# DUF1697 domain-containing protein (Henriciella): nanobody mutation rounds

Target, DUF1697 domain-containing protein from Henriciella: MNQWVVFLRGVNVGGNNKLPMKPLRDAMEAAGFEDVQTYIQSGNIVFRSSHASADAVGKAVTKLIEGAFGFAPRSHVRSADQLSRAIADNPFATKAQNDPKTVHVFFLAEAPGHKADLDAIYDLRAKSERTELIDDVFYLYAPDGIGRSKLVAQIEKWIPVPMTERNLRTVLAVHAMAATEGS

Starting nanobody, numbered sequentially along the chain: EVQLVESGGGLVQAGDSLRLSCTASGRTDSIYGVAWFRQAPGKEREFVSVINLKNGGPDYADSVRGRFSISADSAKNTVYLQMNSLKPEDTAVYYCAVKTRSLLSEIEDDSYYGHWGQGTQVTVSS

Here is the predicted structure of the unmutated complex.
């Protein structure tokens, strides 16, 4: 069985699409997923499964949630190794050493290739913001927060692939959960 | 530009109720959600409650669930936080904040909120 991480898009965001974490863990274990853990309320799930691919895992998790809870959030799936590589590739690790919440990690459903307009993204950056696209992960260093970020407001227009975002503190916590399962 | 003004704070005894108000002005049609955060002396700012203005759905931190309720009056551009059964540990400066971006899933992260009020003090004595 392989170790998987799922980031759900759009769960528990103020009202609709309520997804209680304990019933979710119970339903996943009843369906044959093993060692299911969740981190905070934003749909961060760590587990083991015999599914052979990230695509198969994502479809199975979304279908389970639809059947048990009545809505179908998009699942963004990484293997434990893929998550480790995303953390290692983070070009802003030194800048955010003492404040990992200043790095925002956008997990893309696929590497966008020519679909991404990085010149448009660069033009939208605040002076303090730094960005890097590496394969299917977009990194944003935003030391002043992203609540007023013009880049974040338009990122889906200029990188037009399905995505979900977590701050690096969450990514590191989820990674630590996935690492302890192997020990 | 969005401006936020909190009101309704004060000194009360344990078990009392207070109602905080957050009134928005300026370009209010872009507001996606309104949250309350609080900060006690020497503590980090922590999430209290949020309301999604697009669908009206509220959410709460576990420490206040069942005691606090959040609501909106769109005619007055005002969000209310009703605080019942107050405890000394609820003592803090309470801030309202607005969120204009639906992509952002982590509602408890204060870095996701772009505009903040000045704060209103709530003190709960035992």
């Amino acid at each position: 069985m392989n170790q998987w991480v799922v980031f759900l898009r759009g769960v528990n965001v103020g009202g609709n699409n309520k997804l209680p974490m304990k019933p979710l863990r119970d339903a996943m274990e009843a369906a044959g997923f093993e060692d299911v853990q969740t981190y905070i309320q934003s749909g961060n799930i760590v587990f083991r499964s015999s599914h052979a691919s990230a695509d198969a895992v994502g479809k199975a998790v979304t279908k389970l949630i639809e059947g048990a809870f009545g809505f179908a959030p998009r699942s963004h799936v990484r293997s434990a190794d893929q998550l480790s590589r995303a953390i290692a590739d983070n070009p802003f690790a030194t800048k955010a050493q003492n404040d990992p919440k200043t790095v925002h990690v956008f997990f893309l459903a696929e590497a966008p290739g020519h679909k991404a307009d990085l010149d448009a993204i660069y033009d939208l950056r605040a002076k303090s913001e730094r960005t890097e696209l590496i394969d299917d992960v977009f990194y944003l260093y935003a030391p002043d927060g992203i609540g007023r970020s013009k880049l974040v407001a338009q990122i889906e227009k200029w990188i037009p692939v399905p995505m979900t975002e977590r701050n690096l503190r969450t990514v590191l916590a989820v990674h630590a959960m996935a690492a302890t399962e192997g020990s | 530009e969005v401006q936020l003004v909190e009101s309704g704070g004060g000194l009360v005894q344990a078990g009392d109720s207070l109602r905080l108000s957050c009134t928005a002005s300026g370009r209010t049609d872009s507001i996606y959600g309104v949250a309350w955060f609080r900060q006690a002396p020497g503590k980090e700012r922590e999430f209290v409650s949020v309301i999604n203005l697009k669908n009206g759905g509220p959410d709460y931190a576990d420490s206040v669930r069942g005691r606090f309720s959040i609501s909106a009056d769109s005619a007055k551009n005002t969000v209310y936080l009703q605080m019942n059964s107050l405890k000394p540990e609820d003592t803090a400066v309470y801030y309202c904040a607005v969120k204009t971006r639906s992509l952002l899933s982590e509602i408890e992260d204060d870095s996701y909120y772009g505009h903040w009020g000045q704060g209103t003090q709530v003190t709960v004595s035992s």

Every structure and every binding outcome on this page is computed from predicted models; nothing has been measured.

## Round 1: p.Leu103Glu and p.Ser111Ile

With p.Leu103Glu and p.Ser111Ile introduced, the predicted affinity of the binder for the target rises against the template, here the starting nanobody. Both positions are in CDR3. Leu103 only grazes the target, and Glu103 does little more, near target Arg9. At 111 the backbone pairing with target Ile146 and Gly147 survives, while the new isoleucine also packs against target Lys101, His104, Gly145 and Asn167. That extra apolar contact is a likely reason, though the two mutations are not separated. Both enter the template.

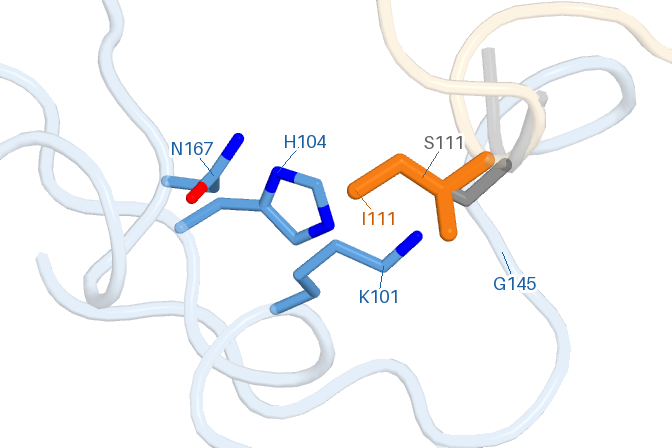
p.Ser111Ile in close-up, with the old side chain gray, the new one orange, and target Lys101, His104, Gly145 and Asn167 blue. These views use one predicted model apiece and draw its polar contacts as dashes; the text goes by what most predictions agree on, which may be fewer bonds.

## Round 2: p.Asp59Glu and p.Glu106Tyr

Predicted binding change for p.Asp59Glu with p.Glu106Tyr: a large decrease. In CDR2, Asp59 lies close to target Asn12, and Glu59 forms a salt bridge with target Lys18. In CDR3, Glu106 hydrogen-bonds to target Asn167 and Thr170 and packs on Arg166, despite the like charge of target Glu165 nearby. Tyr106 turns instead to the target loop at Ile40, Gln41 and Ser42. The lost polar contacts probably outweigh the new salt bridge. The template stays as it was.

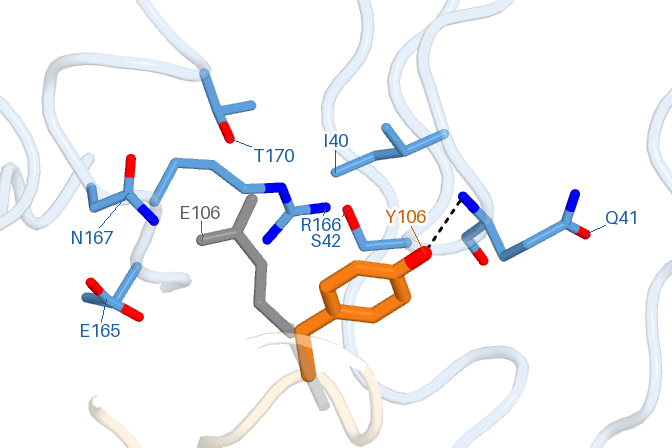
p.Glu106Tyr beside target Ile40, Gln41, Ser42, Glu165, Arg166, Asn167 and Thr170.

## Round 3: p.Glu103Val and p.Ile111Phe

The outcome of p.Glu103Val and p.Ile111Phe is a large predicted loss of binding to the target. In the template, Glu103 makes only light contact with target Arg9, while Ile111 packs on Lys101, His104, Gly145 and Asn167. The model can't place the changed binder reliably, so its new contacts can't be read. Phenylalanine is bulkier than isoleucine and may not fit the same space, but Val103 changes at the same time. Neither mutation is kept.

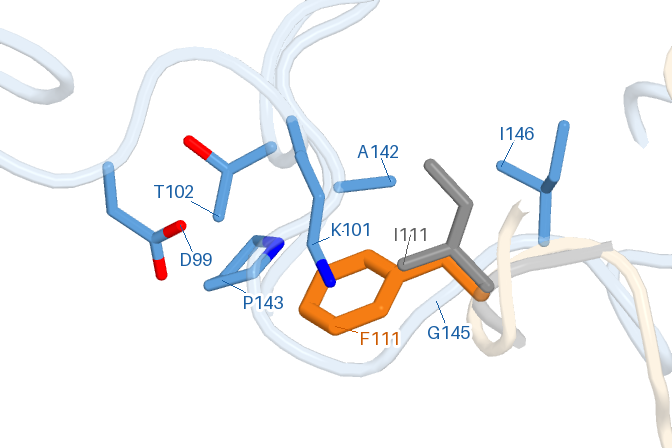
p.Ile111Phe near target Asp99, Lys101, Thr102, Ala142, Pro143, Gly145 and Ile146.

## Round 4: p.Leu104Phe and p.Asp109Ile

Basically, p.Leu104Phe and p.Asp109Ile together push predicted binding sharply downward. Both are in CDR3. Leu104 lightly touches target Val13, Ile146, Val152 and Glu165. Asp109 does more, with salt bridges to target Lys101 and Arg169 and a hydrogen bond to Asn167. The new pose is too uncertain to interpret, but isoleucine has no charge to offer those two basic residues, which plausibly contributes. The template is unchanged.

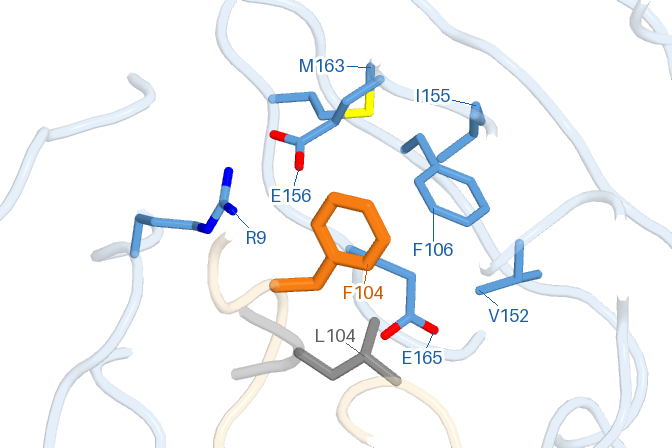
p.Leu104Phe with target Arg9, Phe106, Val152, Ile155, Glu156, Met163 and Glu165.

## Round 5: p.Tyr32Asp, p.Glu108Arg and p.Tyr112Gly

With p.Tyr32Asp, p.Glu108Arg and p.Tyr112Gly introduced, the predicted affinity of the binder for the target falls steeply. Tyr32, in CDR1, hydrogen-bonds to target Asn16, and Glu108 in CDR3 just brushes target Gln41. Tyr112 is the busiest of the three: it packs on target His104, Ile146 and Glu165 and hydrogen-bonds to Glu165 and Asn167. Glycine has no side chain to do any of this, a probable part of the loss. No dependable new pose emerges, and the template stands.

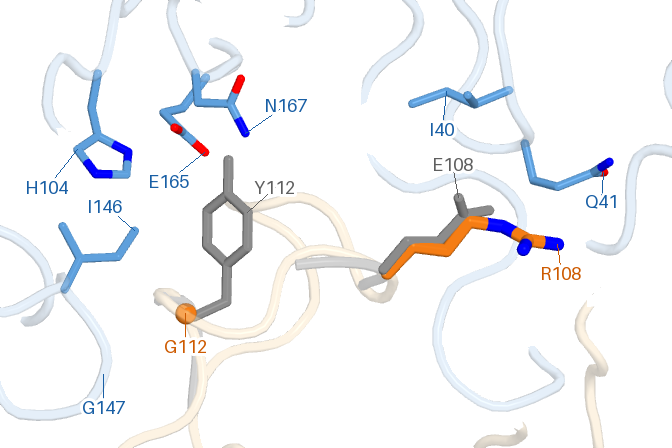
p.Tyr112Gly and p.Glu108Arg, with target Ile40, Gln41, His104, Ile146, Gly147, Glu165 and Asn167.

## Round 6: p.Arg101Gln and p.Ile111Trp

Predicted binding change for p.Arg101Gln with p.Ile111Trp: a large decrease. The side chain of Arg101, in CDR3, hydrogen-bonds to the backbone of target Ile146 and Gly147 and packs on Ala153. Ile111 has the packing described in round 3. Again the modelled binder has no trustworthy position. Tryptophan's size may be a problem at 111, but the shorter, uncharged Gln101 could matter too. The template carries on unaltered.

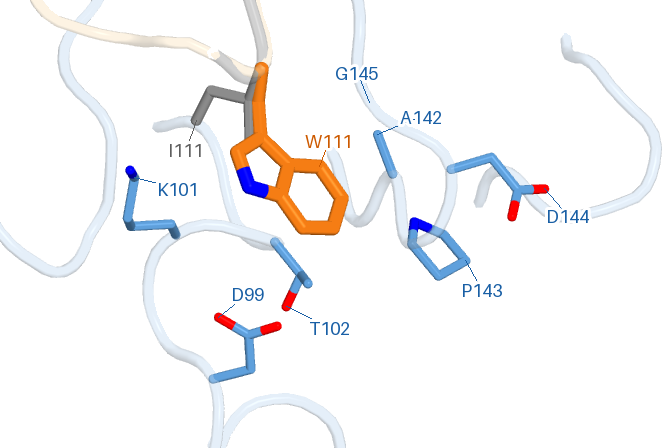
p.Ile111Trp around target Asp99, Lys101, Thr102, Ala142, Pro143, Asp144 and Gly145.

## Round 7: p.Asn52Glu, p.Asp59Gln and p.Tyr113Pro

The outcome of p.Asn52Glu, p.Asp59Gln and p.Tyr113Pro is a large predicted loss of binding to the target. In CDR2, Asn52 packs on target Gly14 and Asp59 sits near Asn12. In CDR3, Tyr113 merely skims target Gly147. These are modest contacts, and with the new pose unresolved they don't explain so big a drop. All three mutations are dropped.

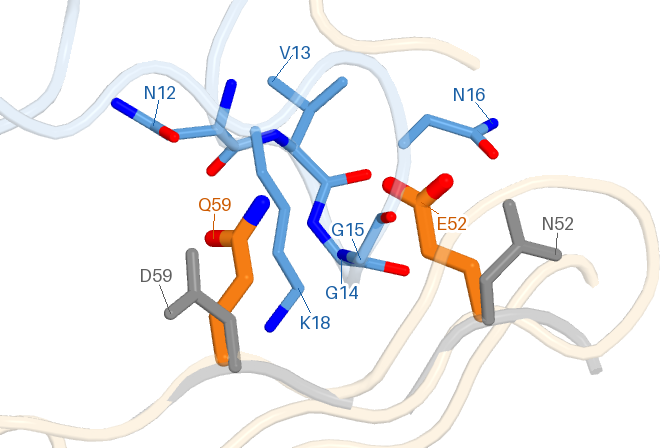
p.Asn52Glu and p.Asp59Gln, with the variant laid onto the earlier design's pose, near target Asn12, Val13, Gly14, Gly15, Asn16 and Lys18.

## Round 8: p.Gly57Leu, p.Tyr112Lys and p.Gly114Tyr

Basically, p.Gly57Leu, p.Tyr112Lys and p.Gly114Tyr push predicted binding far downward. Gly57, in CDR2, makes slight contact with target Gly14 and Gly15; Gly114, in CDR3, does the same with Gly147 and Arg148. Tyr112 is the main contact at stake, and lysine lacks the aromatic ring that packs there, which may be part of the trouble. The interface is not modelled clearly enough to say more. The template remains in place.

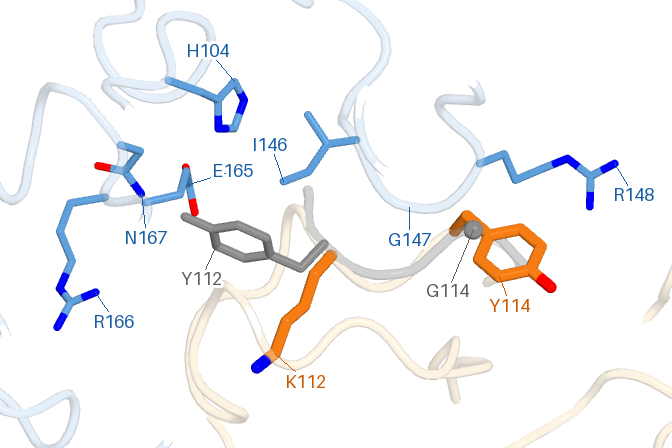
p.Tyr112Lys and p.Gly114Tyr with target His104, Ile146, Gly147, Arg148, Glu165, Arg166 and Asn167.

## Round 9: p.Pro58Ala, p.Asp109Tyr and p.Tyr113Ile

With p.Pro58Ala, p.Asp109Tyr and p.Tyr113Ile introduced, the predicted affinity of the binder for the target drops by a wide margin. Pro58, in CDR2, hydrogen-bonds through its backbone to target Lys18, and Tyr113 hardly meets the target. Asp109 holds the salt bridges to target Lys101 and Arg169. Tyrosine is normally uncharged and can't replace them, a likely contributor. The variant's pose is unreliable, and the template does not change.

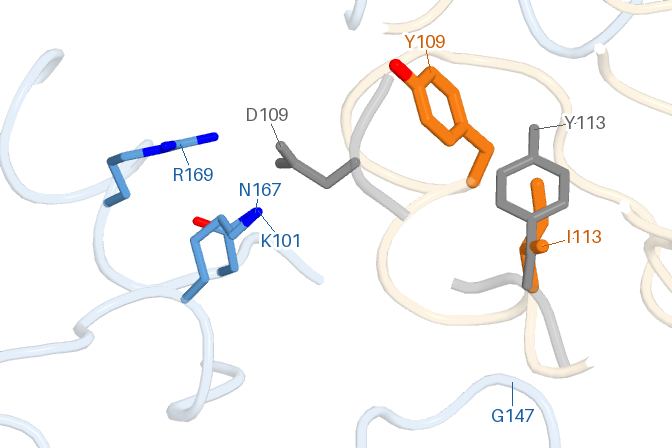
p.Asp109Tyr and p.Tyr113Ile, with the variant laid onto the earlier design's pose, near target Lys101, Gly147, Asn167 and Arg169.

## Round 10: p.Leu104Ile and p.Tyr112Asp

Predicted binding change for p.Leu104Ile with p.Tyr112Asp: a large decrease. Leucine to isoleucine is a small change of shape at a lightly touching position. Tyr112 to aspartate is drastic: the ring that packs on target His104 and Ile146 goes, and a negative charge arrives near target Glu165. That repulsion is a plausible cause, though no firm pose confirms it. The template is kept.

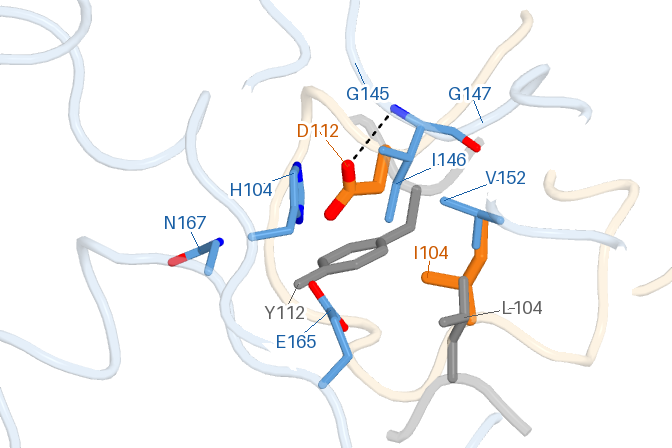
p.Tyr112Asp and p.Leu104Ile by target His104, Gly145, Ile146, Gly147, Val152, Glu165 and Asn167.

## Round 11: p.Gly57Phe and p.Glu108Met

The outcome of p.Gly57Phe and p.Glu108Met is a predicted gain in binding to the target. Phe57 packs on target Asn12, Val13 and Lys18, where glycine had only grazed the loop. Met108 packs on target Ile40. Elsewhere, Tyr32 now hydrogen-bonds to the backbone of target Gly14 and Gly15, while the framework's Glu44 loses a salt bridge with Arg169 and Pro58 its backbone hydrogen bond to Lys18. The added apolar contact probably helps, with credit shared between the pair. Both join the template.

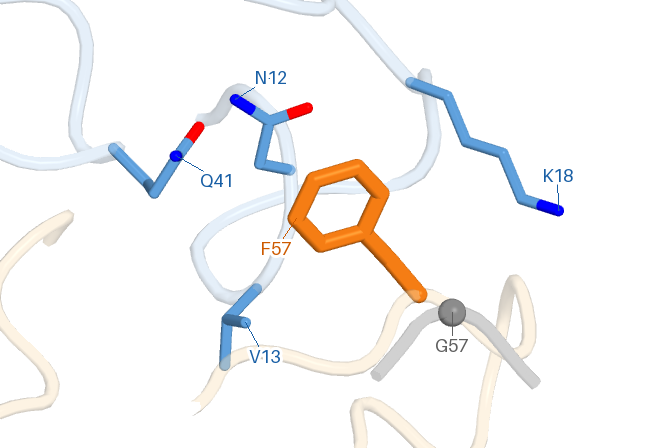
p.Gly57Phe, with the old binder laid onto the new pose, against target Asn12, Val13, Lys18 and Gln41.

## Round 12: p.Asp59Trp and p.Ser105Ala

Basically, p.Asp59Trp and p.Ser105Ala push predicted binding downward. Trp59 packs on target Gln41, just as Asp59 does, and position 105 makes only faint contacts either way. Leu104 gains packing on target Ile146, but the side chains of Tyr32 and Asn55 lose hydrogen bonds to the backbone of Gly14 and Asn12. Those losses may outweigh the gain. The template holds.

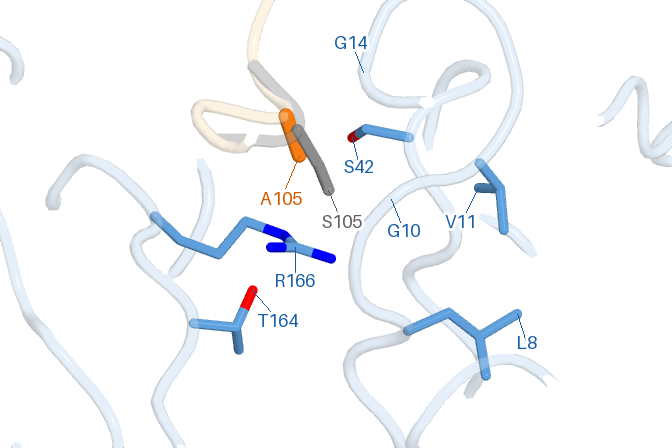
p.Ser105Ala near target Leu8, Gly10, Val11, Gly14, Ser42, Thr164 and Arg166.

## Round 13: p.Arg101Tyr, p.Ile107Ser and p.Ile111Gly

With p.Arg101Tyr, p.Ile107Ser and p.Ile111Gly introduced, the predicted affinity of the binder for the target rises strongly. Arg101 had come to just graze target Ala153; Tyr101 packs on Gly147, Val152 and Ala153, and its side chain hydrogen-bonds to the backbone of Ser149. Ser107 still packs on target Val13. Gly111 gives up isoleucine's packing but keeps the backbone pairing with Ile146 and Gly147. Leu104 now packs on Ile146 and Val152. Tyr101's new contacts are the likeliest source of the gain, though the three are not tested apart. All three enter the template.

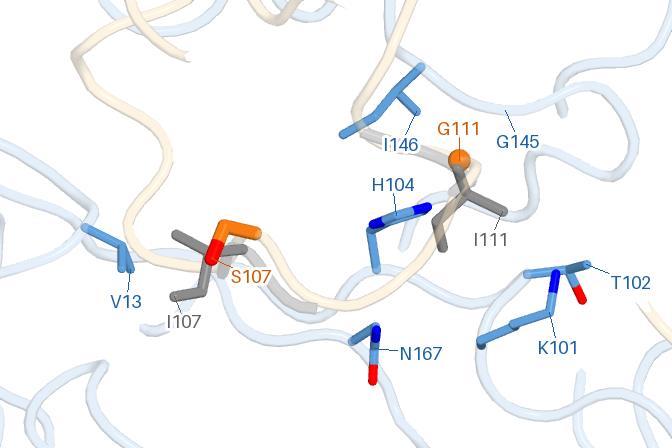
p.Ile111Gly and p.Ile107Ser with target Val13, Lys101, Thr102, His104, Gly145, Ile146 and Asn167.

## Round 14: p.Ser107Glu and p.Tyr113Leu

Predicted binding change for p.Ser107Glu with p.Tyr113Leu: a large decrease. Glu107 gains a salt bridge with target Arg166 and a hydrogen bond to Thr170, but leaves Val13. Leu113 finds no lasting contact. The whole pose shifts, and Tyr101 loses its hydrogen bond to the backbone of Ser149 and its packing on Val152. The new charge pair seemingly doesn't repay those losses. The template is retained.

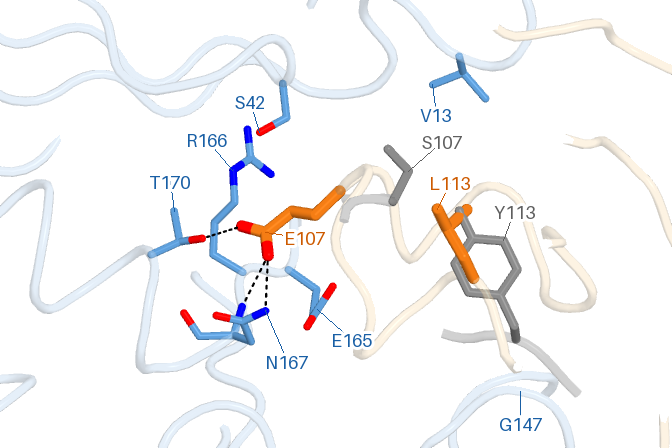
p.Ser107Glu and p.Tyr113Leu near target Val13, Ser42, Gly147, Glu165, Arg166, Asn167 and Thr170.

## Round 15: p.Asn55Gln and p.Tyr112Gly

The outcome of p.Asn55Gln and p.Tyr112Gly is a large predicted loss of binding to the target. Asn55, in CDR2, hydrogen-bonds to the backbone of target Asn12 and packs on Asn16 and Lys18; Gln55 keeps no stable contact. Gly112 retains only a light touch on Ile146 and Gly147. The pose moves, and a regained salt bridge from Glu44 to target Arg169 doesn't compensate. Losing two sets of contacts at once fits the result, without showing which matters more. Neither mutation is adopted.

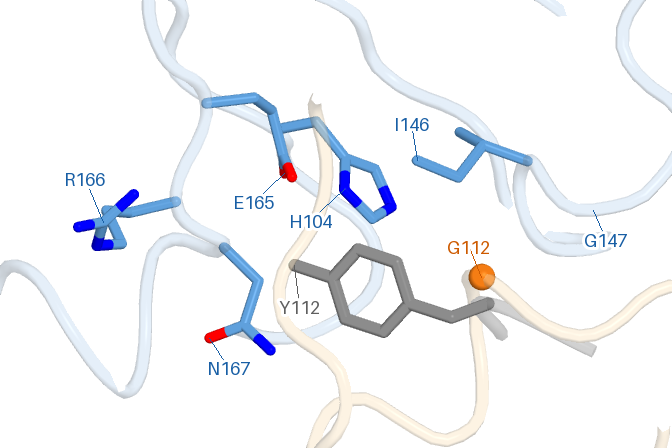
p.Tyr112Gly with target His104, Ile146, Gly147, Glu165, Arg166 and Asn167.

## Final design

The best design is the round 13 template, predicted to bind far better than the starting nanobody. It carries Phe57, Tyr101, Glu103, Ser107, Met108 and Gly111.

Final nanobody: EVQLVESGGGLVQAGDSLRLSCTASGRTDSIYGVAWFRQAPGKEREFVSVINLKNGFPDYADSVRGRFSISADSAKNTVYLQMNSLKPEDTAVYYCAVKTYSELSESMDDGYYGHWGQGTQVTVSS

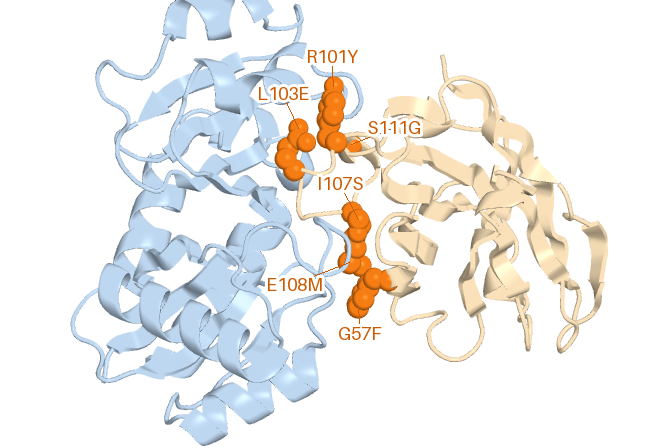
The whole final complex, with the target pale blue, the binder pale orange, and the side chains that differ from the start shown as orange spheres.

## What this target wants from a binder

The predictions favor a CDR3 that combines aromatic packing with well-placed negative charge. Tyr112 should stay: glycine, lysine and aspartate all accompany large losses there, though always alongside other mutations. Asp109 suits target Lys101 and Arg169, and both uncharged replacements coincide with losses. Glu106 appears useful for its hydrogen bonds around target Asn167 and Thr170, on the evidence of one paired trial.

Position 101 seems to want a tyrosine against target Val152 and Ala153. Position 111 needs its backbone pairing more than a large side chain: serine, isoleucine and glycine all keep it, whereas phenylalanine and tryptophan appear only in losing combinations. Leu104 is best left alone, and a small serine at 107 looks safer than a glutamate.

Around the target's glycine-rich loop, the predictions favor Phe57 for packing and Asn52 and Asn55 for polar contacts. Methionine at 108 suits target Ile40 better than a charge seems to. Asp59 is worth keeping, since glutamate, glutamine and tryptophan all arrive with losses, though never alone. The general caution is that a new salt bridge or added bulk doesn't help if it disturbs the contacts already in place.